# Minibinder interface with flagellar protein FliT

The target is flagellar protein FliT from the Terrabacteria group.

Target sequence: MSSDLDNLKMTYNRIYEVSLQIGQLIDRKLYSELVTFMNKKDQLLNEAGVLIEKLREKNEDVQSLTEICTKIQQQEQANIIALTSIRDEIKKELTKASKNTKLISAYSNTELKQGNILDYRQ

Starting binder sequence: SIFEEYKSMSPEERKAYDEAIAKYESAYEALDEALSSLKKSSIKSYLLFISLLKSSGSGSYPSLDELFN

Backbone model:
């Protein structure tokens, strides 16, 4: 096993660890920390890209990487599903609230032309 | 209903409600950006791996849809 292949496998293991940490942040609703870990993952992916170019030039057998790459893709899919679910739930709440706000605004605009039924008194 | 609750609110309550909605809109946009970044990095990871398999002469591999579905 070449040193470039060993280094790439180690880099993929670190990407997997960061992907697990991202999943934990999503599960714990700690979204402010996501940017830090996403930047770390992007840095590691750039490092992997350099090693991949070296291995491609050597035409090396990379079958040993299949397992860790599959684990990464599975965790990434889980992270995408989890974050999508949260985003979509917020969208549903916003659509419901915006629809009601739109109705109130249309009613208020009618009141301004014909008299004001919506009372802003405190 | 939310419509009837909004109409019965004081001006201060309506302001707080509108501010909460704006905060949720900002959260949605931040989450949508985070999700876009997550998808981009996941696609980058997939494409790097596929690039390796193609250069080594490996056989077929799953499509992007199969990995994310």
């Amino acid at each position: 096993m070449s040193s470039d292949l060993d280094n790439l496998k180690m880099t993929y293991n670190r990407i997997y660890e960061v992907s697990l940490q991202i999943g934990q942040l999503i599960d714990r609703k700690l979204y402010s920390e996501l940017v830090t870990f996403m930047n770390k993952k992007d840095q590691l992916l750039n490092e992997a890209g350099v090693l991949i170019e070296k291995l491609r030039e050597k035409n090396e057998d990379v079958q040993s990487l299949t397992e860790i790459c599959t684990k990464i893709q599975q965790q990434e899919q889980a992270n995408i599903i989890a974050l999508t679910s949260i985003r979509d739930e917020i969208k549903k709440e916003l659509t419901k609230a915006s629809k009601n706000t739109k109705l109130i605004s249309a009613y208020s605009n009618t009141e301004l032309k014909q008299g004001n039924i919506l009372d802003y008194r405190q | 209903s939310i419509f009837e609750e909004y109409k019965s609110m004081s001006p201060e309550e309506r302001k707080a409600y509108d501010e909460a909605i704006a905060k949720y809109e900002s959260a949605y946009e931040a989450l949508d950006e985070a999700l876009s970044s997550l998808k981009k990095s996941s696609i980058k990871s997939y494409l790097l791996f596929i690039s390796l398999l193609k250069s080594s002469g490996s056989g077929s591999y799953p499509s992007l849809d199969e990995l994310f579905n």

All structures and binding effects here are computed, not measured.

## Helix 2 and its neighbours

The first mutant of the binder combines p.Leu35Lys, p.Lys39Met and p.Leu52Pro, all in helix 2. Leu35 rests on target Ile80, Leu83, Thr84 and Arg87, Lys39 on target Ile80, and Leu52 on target Ile52 and Val62. Computed binding goes down sharply, and the starting design remains the baseline. No reliable complex emerges. A charge on a greasy patch and a proline within a helix are both plausible causes.

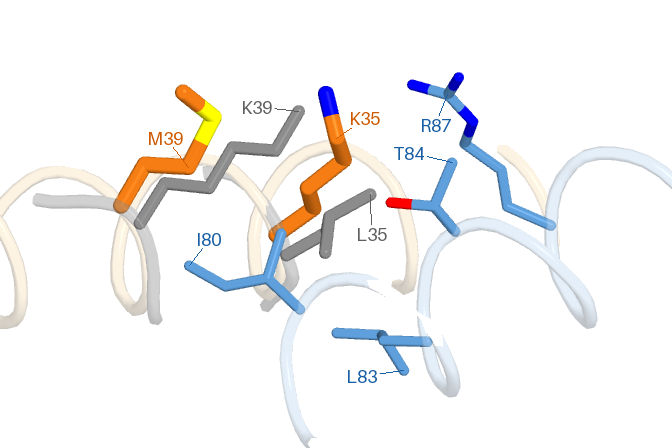
Edits p.Leu35Lys and p.Lys39Met beside target Ile80, Leu83, Thr84 and Arg87, with old side chains gray, new ones orange and target residues blue. Here and below, any dashes link polar atoms that lie close in one sampled model; the discussion ignores those that don't recur across predictions.

Next come p.Ser45Thr, p.Phe49Leu and, in helix 3, p.Leu67Ile. Ser45 hydrogen-bonds to target Gln73, which Leu67 also touches, and Phe49 lies on target Thr66 and Cys69. Computed binding goes up, making this the baseline. The binder shifts: Thr45 meets target Leu45, Leu49 sits among target Tyr12, Cys69 and Ile72, and Ile67 only grazes target Gln77. Binder Glu33 gains a salt bridge to target Arg121. Better nonpolar packing may be responsible, though no edit is isolated.

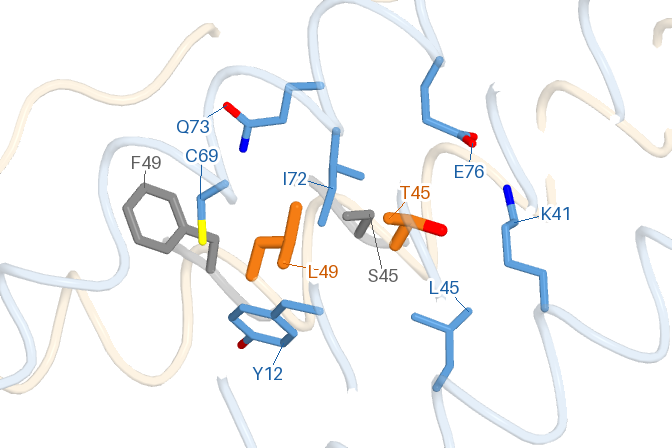
Edits p.Phe49Leu and p.Ser45Thr with target Tyr12, Leu45, Cys69, Ile72 and Gln73.

The following mutant carries p.Ile2Leu, p.Leu35Val and p.Ser56Arg. Ile2, in helix 1, touches target Ser98, Leu35 covers the patch around target Leu83, and Ser56 scarcely reaches target Val62. Computed binding holds steady, so the baseline stays. Leu2 keeps its contact, Val35 retains only target Leu83 and Arg87, and Arg56 hydrogen-bonds to the target backbone at Leu55, Lys58 and Glu60. Gains and losses may cancel.

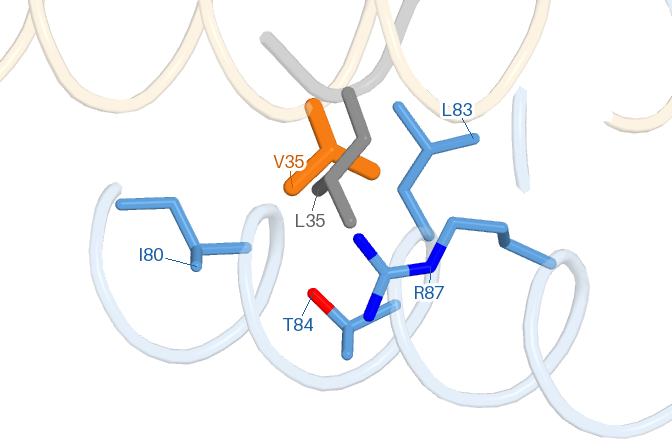
Edit p.Leu35Val with target Ile80, Leu83, Thr84 and Arg87.

The edit p.Ser56Arg returns alongside p.Ile67His and p.Phe68Ile. Ser56 and Ile67 only brush the target, while Phe68 leans on target Ile80. Up goes computed binding, and all three edits enter the baseline. Arg56 bonds to the backbone of target Leu55 and Glu60. His67 hydrogen-bonds to target Gln73 and lies against Glu76 and Gln77, and Ile68 keeps the Ile80 contact. Two underused positions now have polar partners, which probably helps.

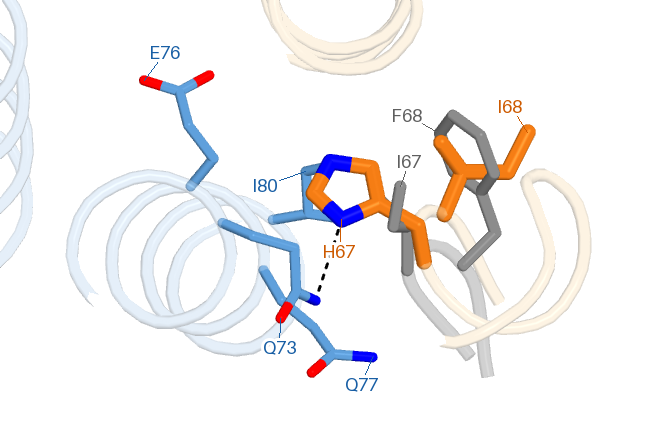
Edits p.Ile67His and p.Phe68Ile with target Gln73, Glu76, Gln77 and Ile80.

Two glutamates arrive with p.Lys39Glu and p.Leu53Glu. Lys39 lies against target Ile80, and Leu53 against target Cys69. Computed binding goes down, and neither edit is kept. In a shifted pose, Glu39 still touches Ile80 but Glu53 finds no lasting partner. A carboxylate likely suits the nonpolar surface at Cys69 poorly.

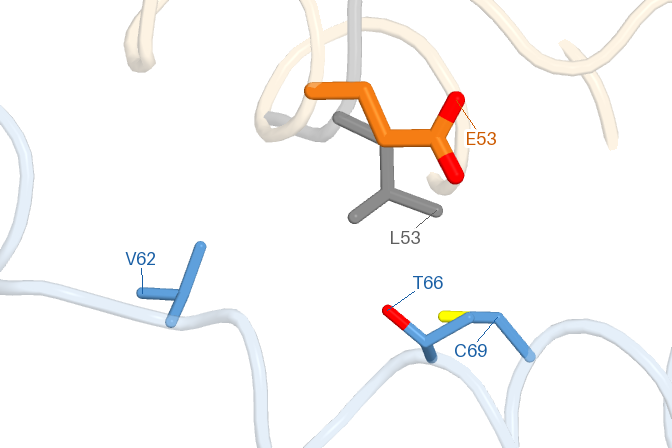
Edit p.Leu53Glu with target Val62, Thr66 and Cys69.

## Aromatic and polar contacts along helix 2

Another mutant joins p.Tyr24Leu, p.Tyr28Leu and the loop edit p.Pro62Ala. Tyr24 spans target Ile90, Glu93, Leu94, Tyr107 and Leu112. Tyr28 lies on target Arg87, Ile90 and Lys91, and Pro62 touches target Gln73. The result is a steep drop in computed binding, so the baseline stands. The pose moves, and although Leu28 keeps the same partners, Leu24 hardly reaches Ile90 and Leu94, and Ala62 loses contact. Leucine may be too small to replace the broad ring at 24.

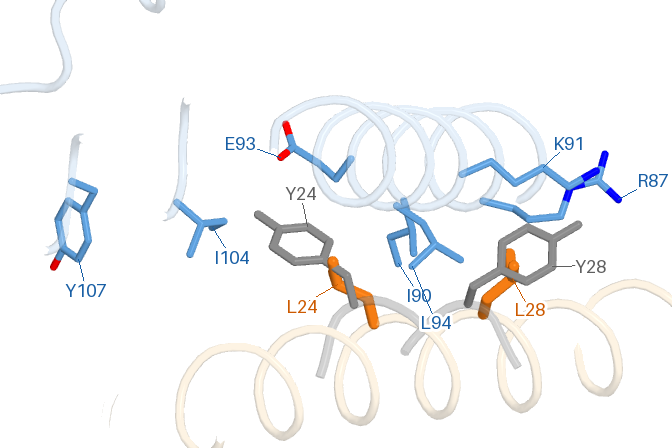
Edits p.Tyr24Leu and p.Tyr28Leu with target Arg87, Ile90, Lys91, Leu94 and Tyr107.

The edits p.Tyr17Glu, p.Lys44Met and p.Thr45Ser are tried together. Tyr17 bonds to the backbone of target Ala97 and covers Thr101 and Ile104. Lys44 forms a salt bridge with target Asp42 and a hydrogen bond with Asn46. Thr45 bonds to target Lys41 and touches Leu45 and Glu76. Computed binding falls, and the mutant is set aside. With the binder displaced, Glu17 only skims the target, Met44 keeps just the contact with target Leu45, and Ser45 turns to target Tyr12. The lost ring and polar bonds could each contribute.

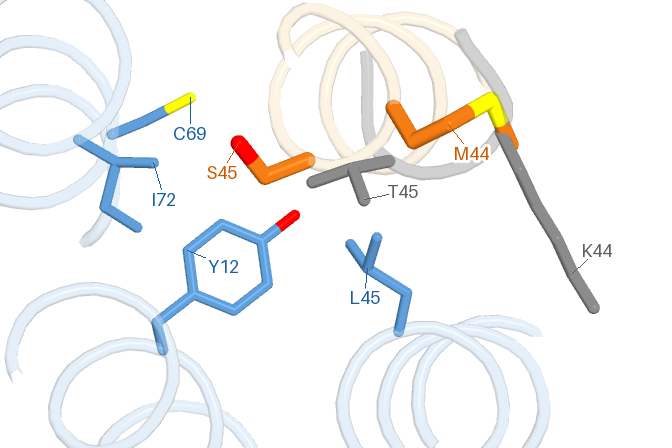
Edits p.Thr45Ser and p.Lys44Met with target Tyr12, Leu45, Cys69 and Ile72, the old binder overlaid on the new pose.

Then come p.Ala30Leu, p.Ala34Gly and p.Arg56Gln. Ala30 sits against target Ile117 and Arg121, Ala34 against target Tyr120, and Arg56 bonds to the backbone of target Leu55 and Glu60. Here computed binding goes down, leaving the baseline in place. The pose changes, Leu30 and Gly34 lose the target's tail, and Gln56 keeps only the Glu60 bond. The tail may need a close fit against small side chains, and glycine also tends to loosen a helix.

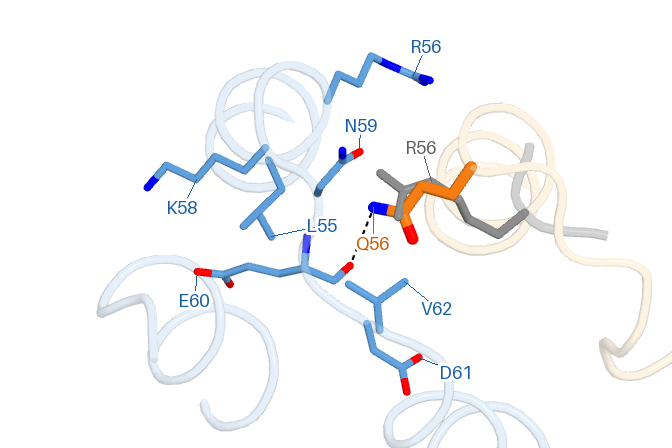
Edit p.Arg56Gln with target Leu55, Lys58, Asn59, Glu60 and Val62.

## The middle of helix 2 and outlying sites

This mutant has p.Glu29Val, p.Leu35Gln and p.Leu49Gly. Glu29 pairs with target Arg121, Leu35 covers target Leu83, Thr84 and Arg87, and Leu49 nestles among target Tyr12, Cys69, Ile72 and Gln73. Computed binding plunges, and the edits are discarded. The complex cannot be modelled with confidence. Removing two hydrophobic anchors at once is a likely cause.

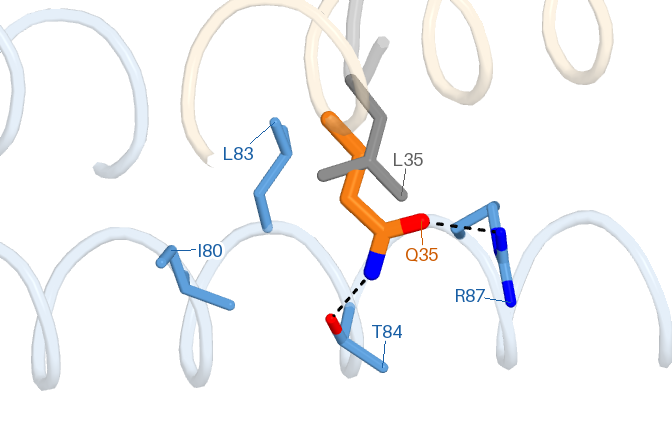
Edit p.Leu35Gln with target Ile80, Leu83, Thr84 and Arg87.

The next set is p.Tyr28Phe, p.Ser41Val and p.Ser42Asn. Tyr28 rests on target Arg87, Ile90 and Lys91, while Ser41 and Ser42 hydrogen-bond to target Lys41 and Glu76, respectively. Computed binding goes far down, and the baseline is retained. There is no dependable pose to inspect. Each edit removes a hydroxyl, and the serine sites may have little spare room, but the cause is unresolved.

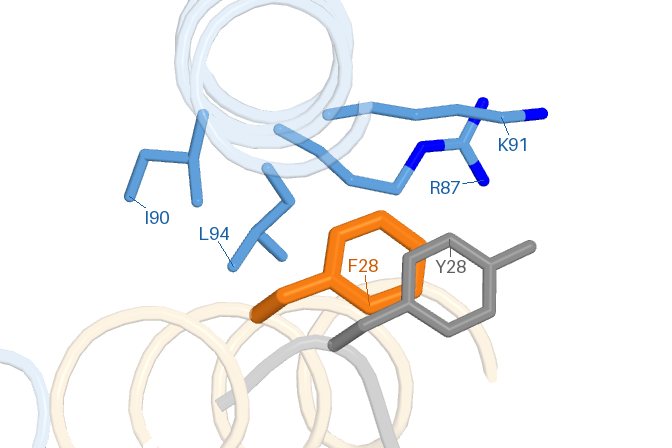
Edit p.Tyr28Phe with target Arg87, Ile90, Lys91 and Leu94.

Two acids are shortened by p.Glu29Asp and p.Glu66Asp. Glu29 has its salt bridge to target Arg121, and Glu66 bonds through the backbone to target Gln77. Computed binding is essentially unchanged, as is the baseline. Asp29 falls almost out of reach of Arg121, suggesting that this bridge is dispensable. Asp66 keeps the backbone bond, which seems indifferent to side-chain length.

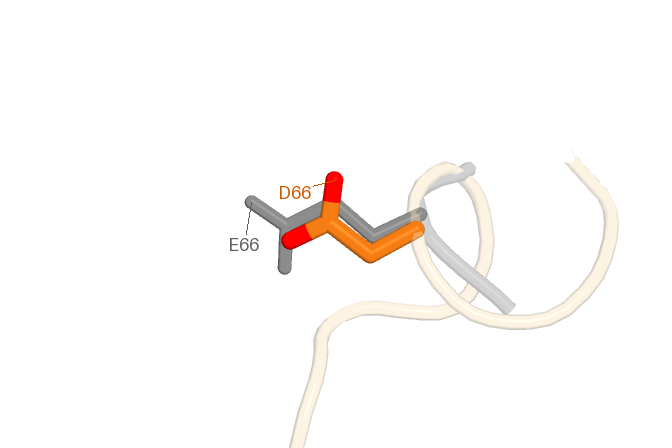
Edit p.Glu66Asp, with no target residue near enough to be drawn.

A further pair is p.Ser26Leu and p.Lys44Arg. Ser26 is at the fringe of target Leu118 and Arg121, and Lys44 engages target Asp42, Leu45 and Asn46. No real change in computed binding follows, and the pair is not adopted. Leu26 stays peripheral. Arg44 keeps lysine's partners and adds a bond to the Asp42 backbone, so either positive side chain appears to serve.

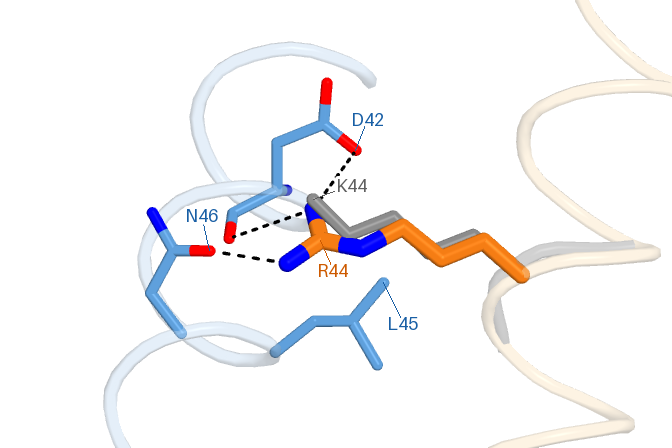
Edit p.Lys44Arg with target Asp42, Leu45 and Asn46.

The edits p.Asp32Gln, p.Ser42Glu and p.Tyr61Gln follow. Asp32 forms a salt bridge with target Arg87, Ser42 bonds to target Glu76, and Tyr61, in a loop, lies on target Cys69 and Gln73. Computed binding declines, so the baseline carries on. Gln32 offers Arg87 only a neutral hydrogen bond, Glu42 presses against Glu76 without bonding, and Gln61 disengages. Weaker charge complementarity and the missing ring are both reasonable explanations.

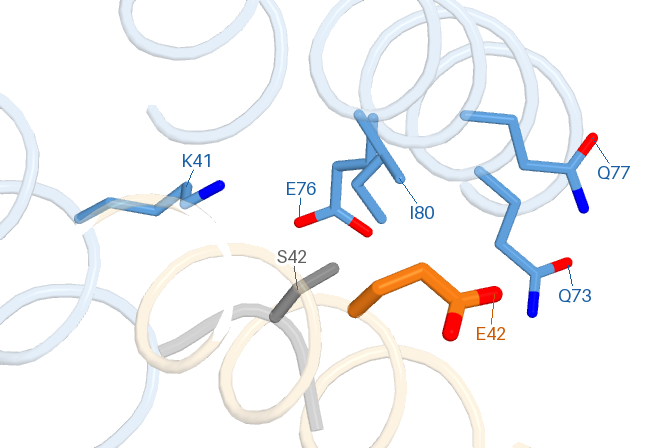
Edit p.Ser42Glu with target Lys41, Gln73, Glu76, Gln77 and Ile80.

## The flanks of the interface

One mutant pairs p.Ala20Val with the loop edit p.Ser58Ile. Ala20 is just within reach of target Ile104 and Ser108, and Ser58 has no consistent partner. Computed binding goes up, and this becomes the baseline. Val20 settles on target Ile104 and Tyr107, and Ile58 on target Val62 and Gln63. Both branched side chains seem to cover nonpolar surface that was left open, though their shares cannot be separated.

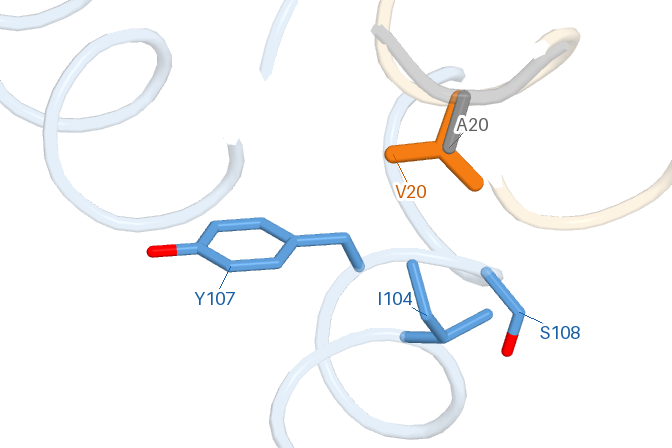
Edit p.Ala20Val with target Ile104, Tyr107 and Ser108.

The edit p.Ile2Leu reappears with p.Leu48Thr and p.Ser60Asp. Ile2 now lies along target Ser98 to Thr101, Leu48 touches target Leu45 and Ile52, and Ser60 makes no lasting contact. Computed binding stays level, and the baseline is kept. Leu2 holds only target Ser98 and Lys99, Thr48 holds only target Leu45, and Asp60 remains free. These sites apparently tolerate a little less packing.

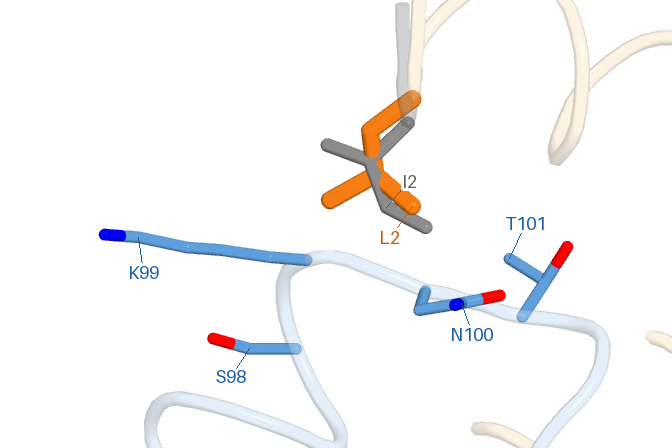
Edit p.Ile2Leu with target Ser98, Lys99, Asn100 and Thr101.

## Side-chain size along helix 2

Sizes change in both directions with p.Ala27Met, p.Leu38Ala and p.Ser41Trp. Ala27 touches target Gln114, Leu38 fits against target Asn79, Ile80 and Leu83, and Ser41 bonds to target Lys41. Computed binding goes down heavily, and none of the edits is retained. The binder is repositioned, with Met27 on target Tyr31 and Ile90, Ala38 on target Met38, and Trp41 on target Lys41 and Leu45. Added bulk may push the helix off its seat just as the Leu38 anchor is removed.

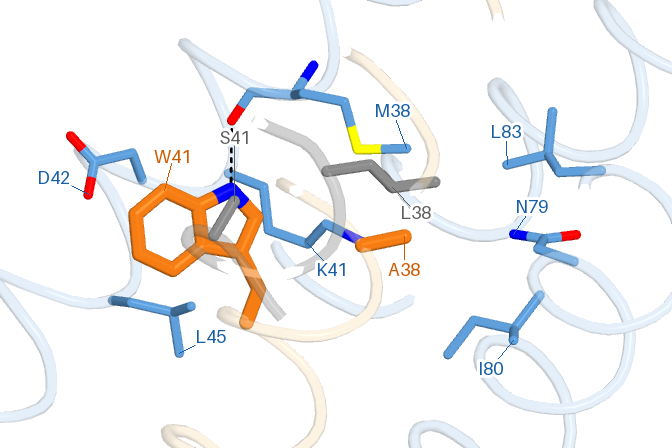
Edits p.Ser41Trp and p.Leu38Ala with target Met38, Lys41, Leu45, Asn79, Ile80 and Leu83.

Further along the helix are p.Thr45Tyr, p.Ser51Tyr and p.Leu53Ile. Thr45 bonds to target Lys41, Ser51 bonds to target Arg56, and Leu53 contacts target Val62, Leu65, Thr66 and Cys69. This lowers computed binding, and the baseline holds. Tyr45 reaches target Tyr12, Leu45 and Ile72 but gives up the Lys41 bond. Tyr51 bonds to target Glu53 and Arg56, while Ile53 loses its hold. The new ring contacts apparently fail to offset the losses, and position 53 may need leucine's shape as well as its hydrophobicity.

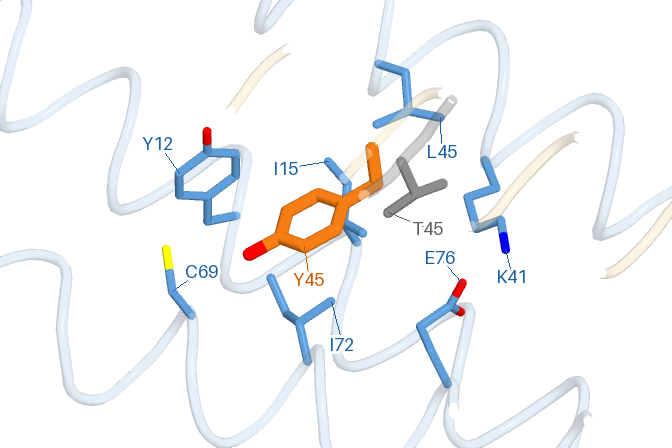
Edit p.Thr45Tyr with target Tyr12, Lys41, Leu45, Ile72 and Glu76.

Another combination is p.Glu25Arg, p.Tyr28Asn and p.Ala34Gly. Glu25 leans on target Leu94, Tyr28 on target Arg87 and Lys91, and Ala34 on target Tyr120. Computed binding goes down, so the edits are dropped. All three new residues make only glancing contact. Lost packing is the likely reason, although it cannot be the whole story at 28, since leucine keeps its contacts there in another losing mutant.

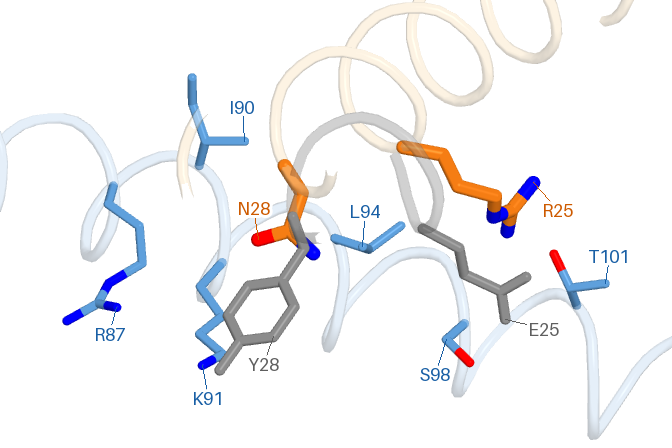
Edits p.Tyr28Asn and p.Glu25Arg with target Arg87, Ile90, Lys91 and Leu94.

The edits p.Ala16Asp, p.Leu35Ala and p.Ile58Pro are also combined. Ala16 has no regular partner, Leu35 covers target Leu83, Thr84 and Arg87, and Ile58 lies on target Val62 and Gln63. Computed binding decreases, and the baseline is unchanged. Asp16 stays clear of the target, Ala35 reaches only Leu83, and Pro58 just brushes target Thr66. Given that valine is tolerated at 35, alanine may be too small, though the loop edit could matter as much.

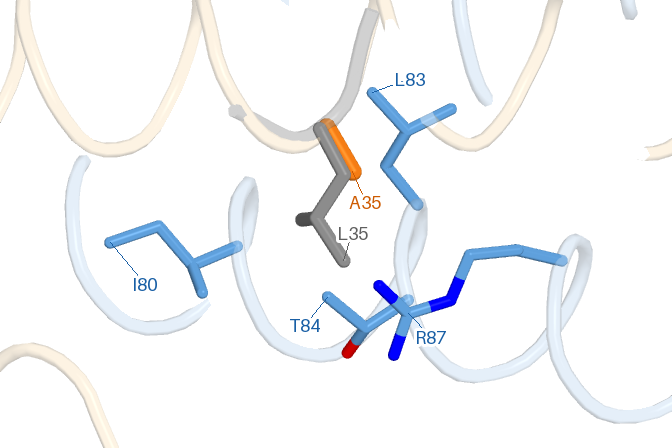
Edit p.Leu35Ala with target Ile80, Leu83, Thr84 and Arg87.

## The whole interface

The best design is the baseline set by p.Ala20Val and p.Ser58Ile, which also carries p.Ser45Thr, p.Phe49Leu, p.Ser56Arg, p.Ile67His and p.Phe68Ile. Its computed binding is far above that of the starting design, and its interface is predicted with confidence.

Final binder sequence: SIFEEYKSMSPEERKAYDEVIAKYESAYEALDEALSSLKKSSIKTYLLLISLLKSRGIGSYPSLDEHIN

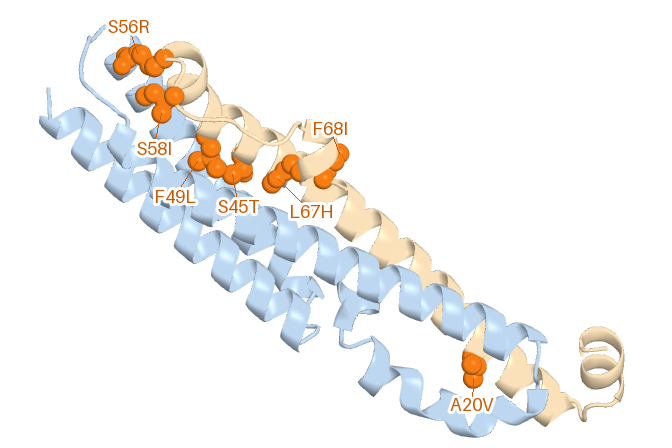
The final complex, with the target pale blue, the binder pale orange and side chains that differ from the start shown as orange spheres.

The predictions favor a long helix 2 with a hydrophobic stripe, though every edit was judged in combination with others. Binder Leu35 and Leu38 cover the region of target Leu83, while Leu49, Leu52 and Leu53 cover the surface from target Val62 to Ile72. Tyrosines at binder 17, 24 and 28 lie along target Arg87 to Tyr107. Branched nonpolar residues at binder 20 and 58 extend the packing to target Ile104 and Val62.

Among polar contacts, the predictions favor an acid at binder 32 for target Arg87, a positive residue at 44 for target Asp42, arginine at 56 for the target backbone near Glu60, and histidine at 67 for target Gln73. Small hydroxyl residues suit binder 41 and 42, threonine suits 45, and alanine suits 27, 30 and 34.

The changes to avoid are those found in mutants with lower computed binding: polar or very small residues at the leucine anchors, replacement of the tyrosines, bulk at the small sites, and glycine or proline within helix 2.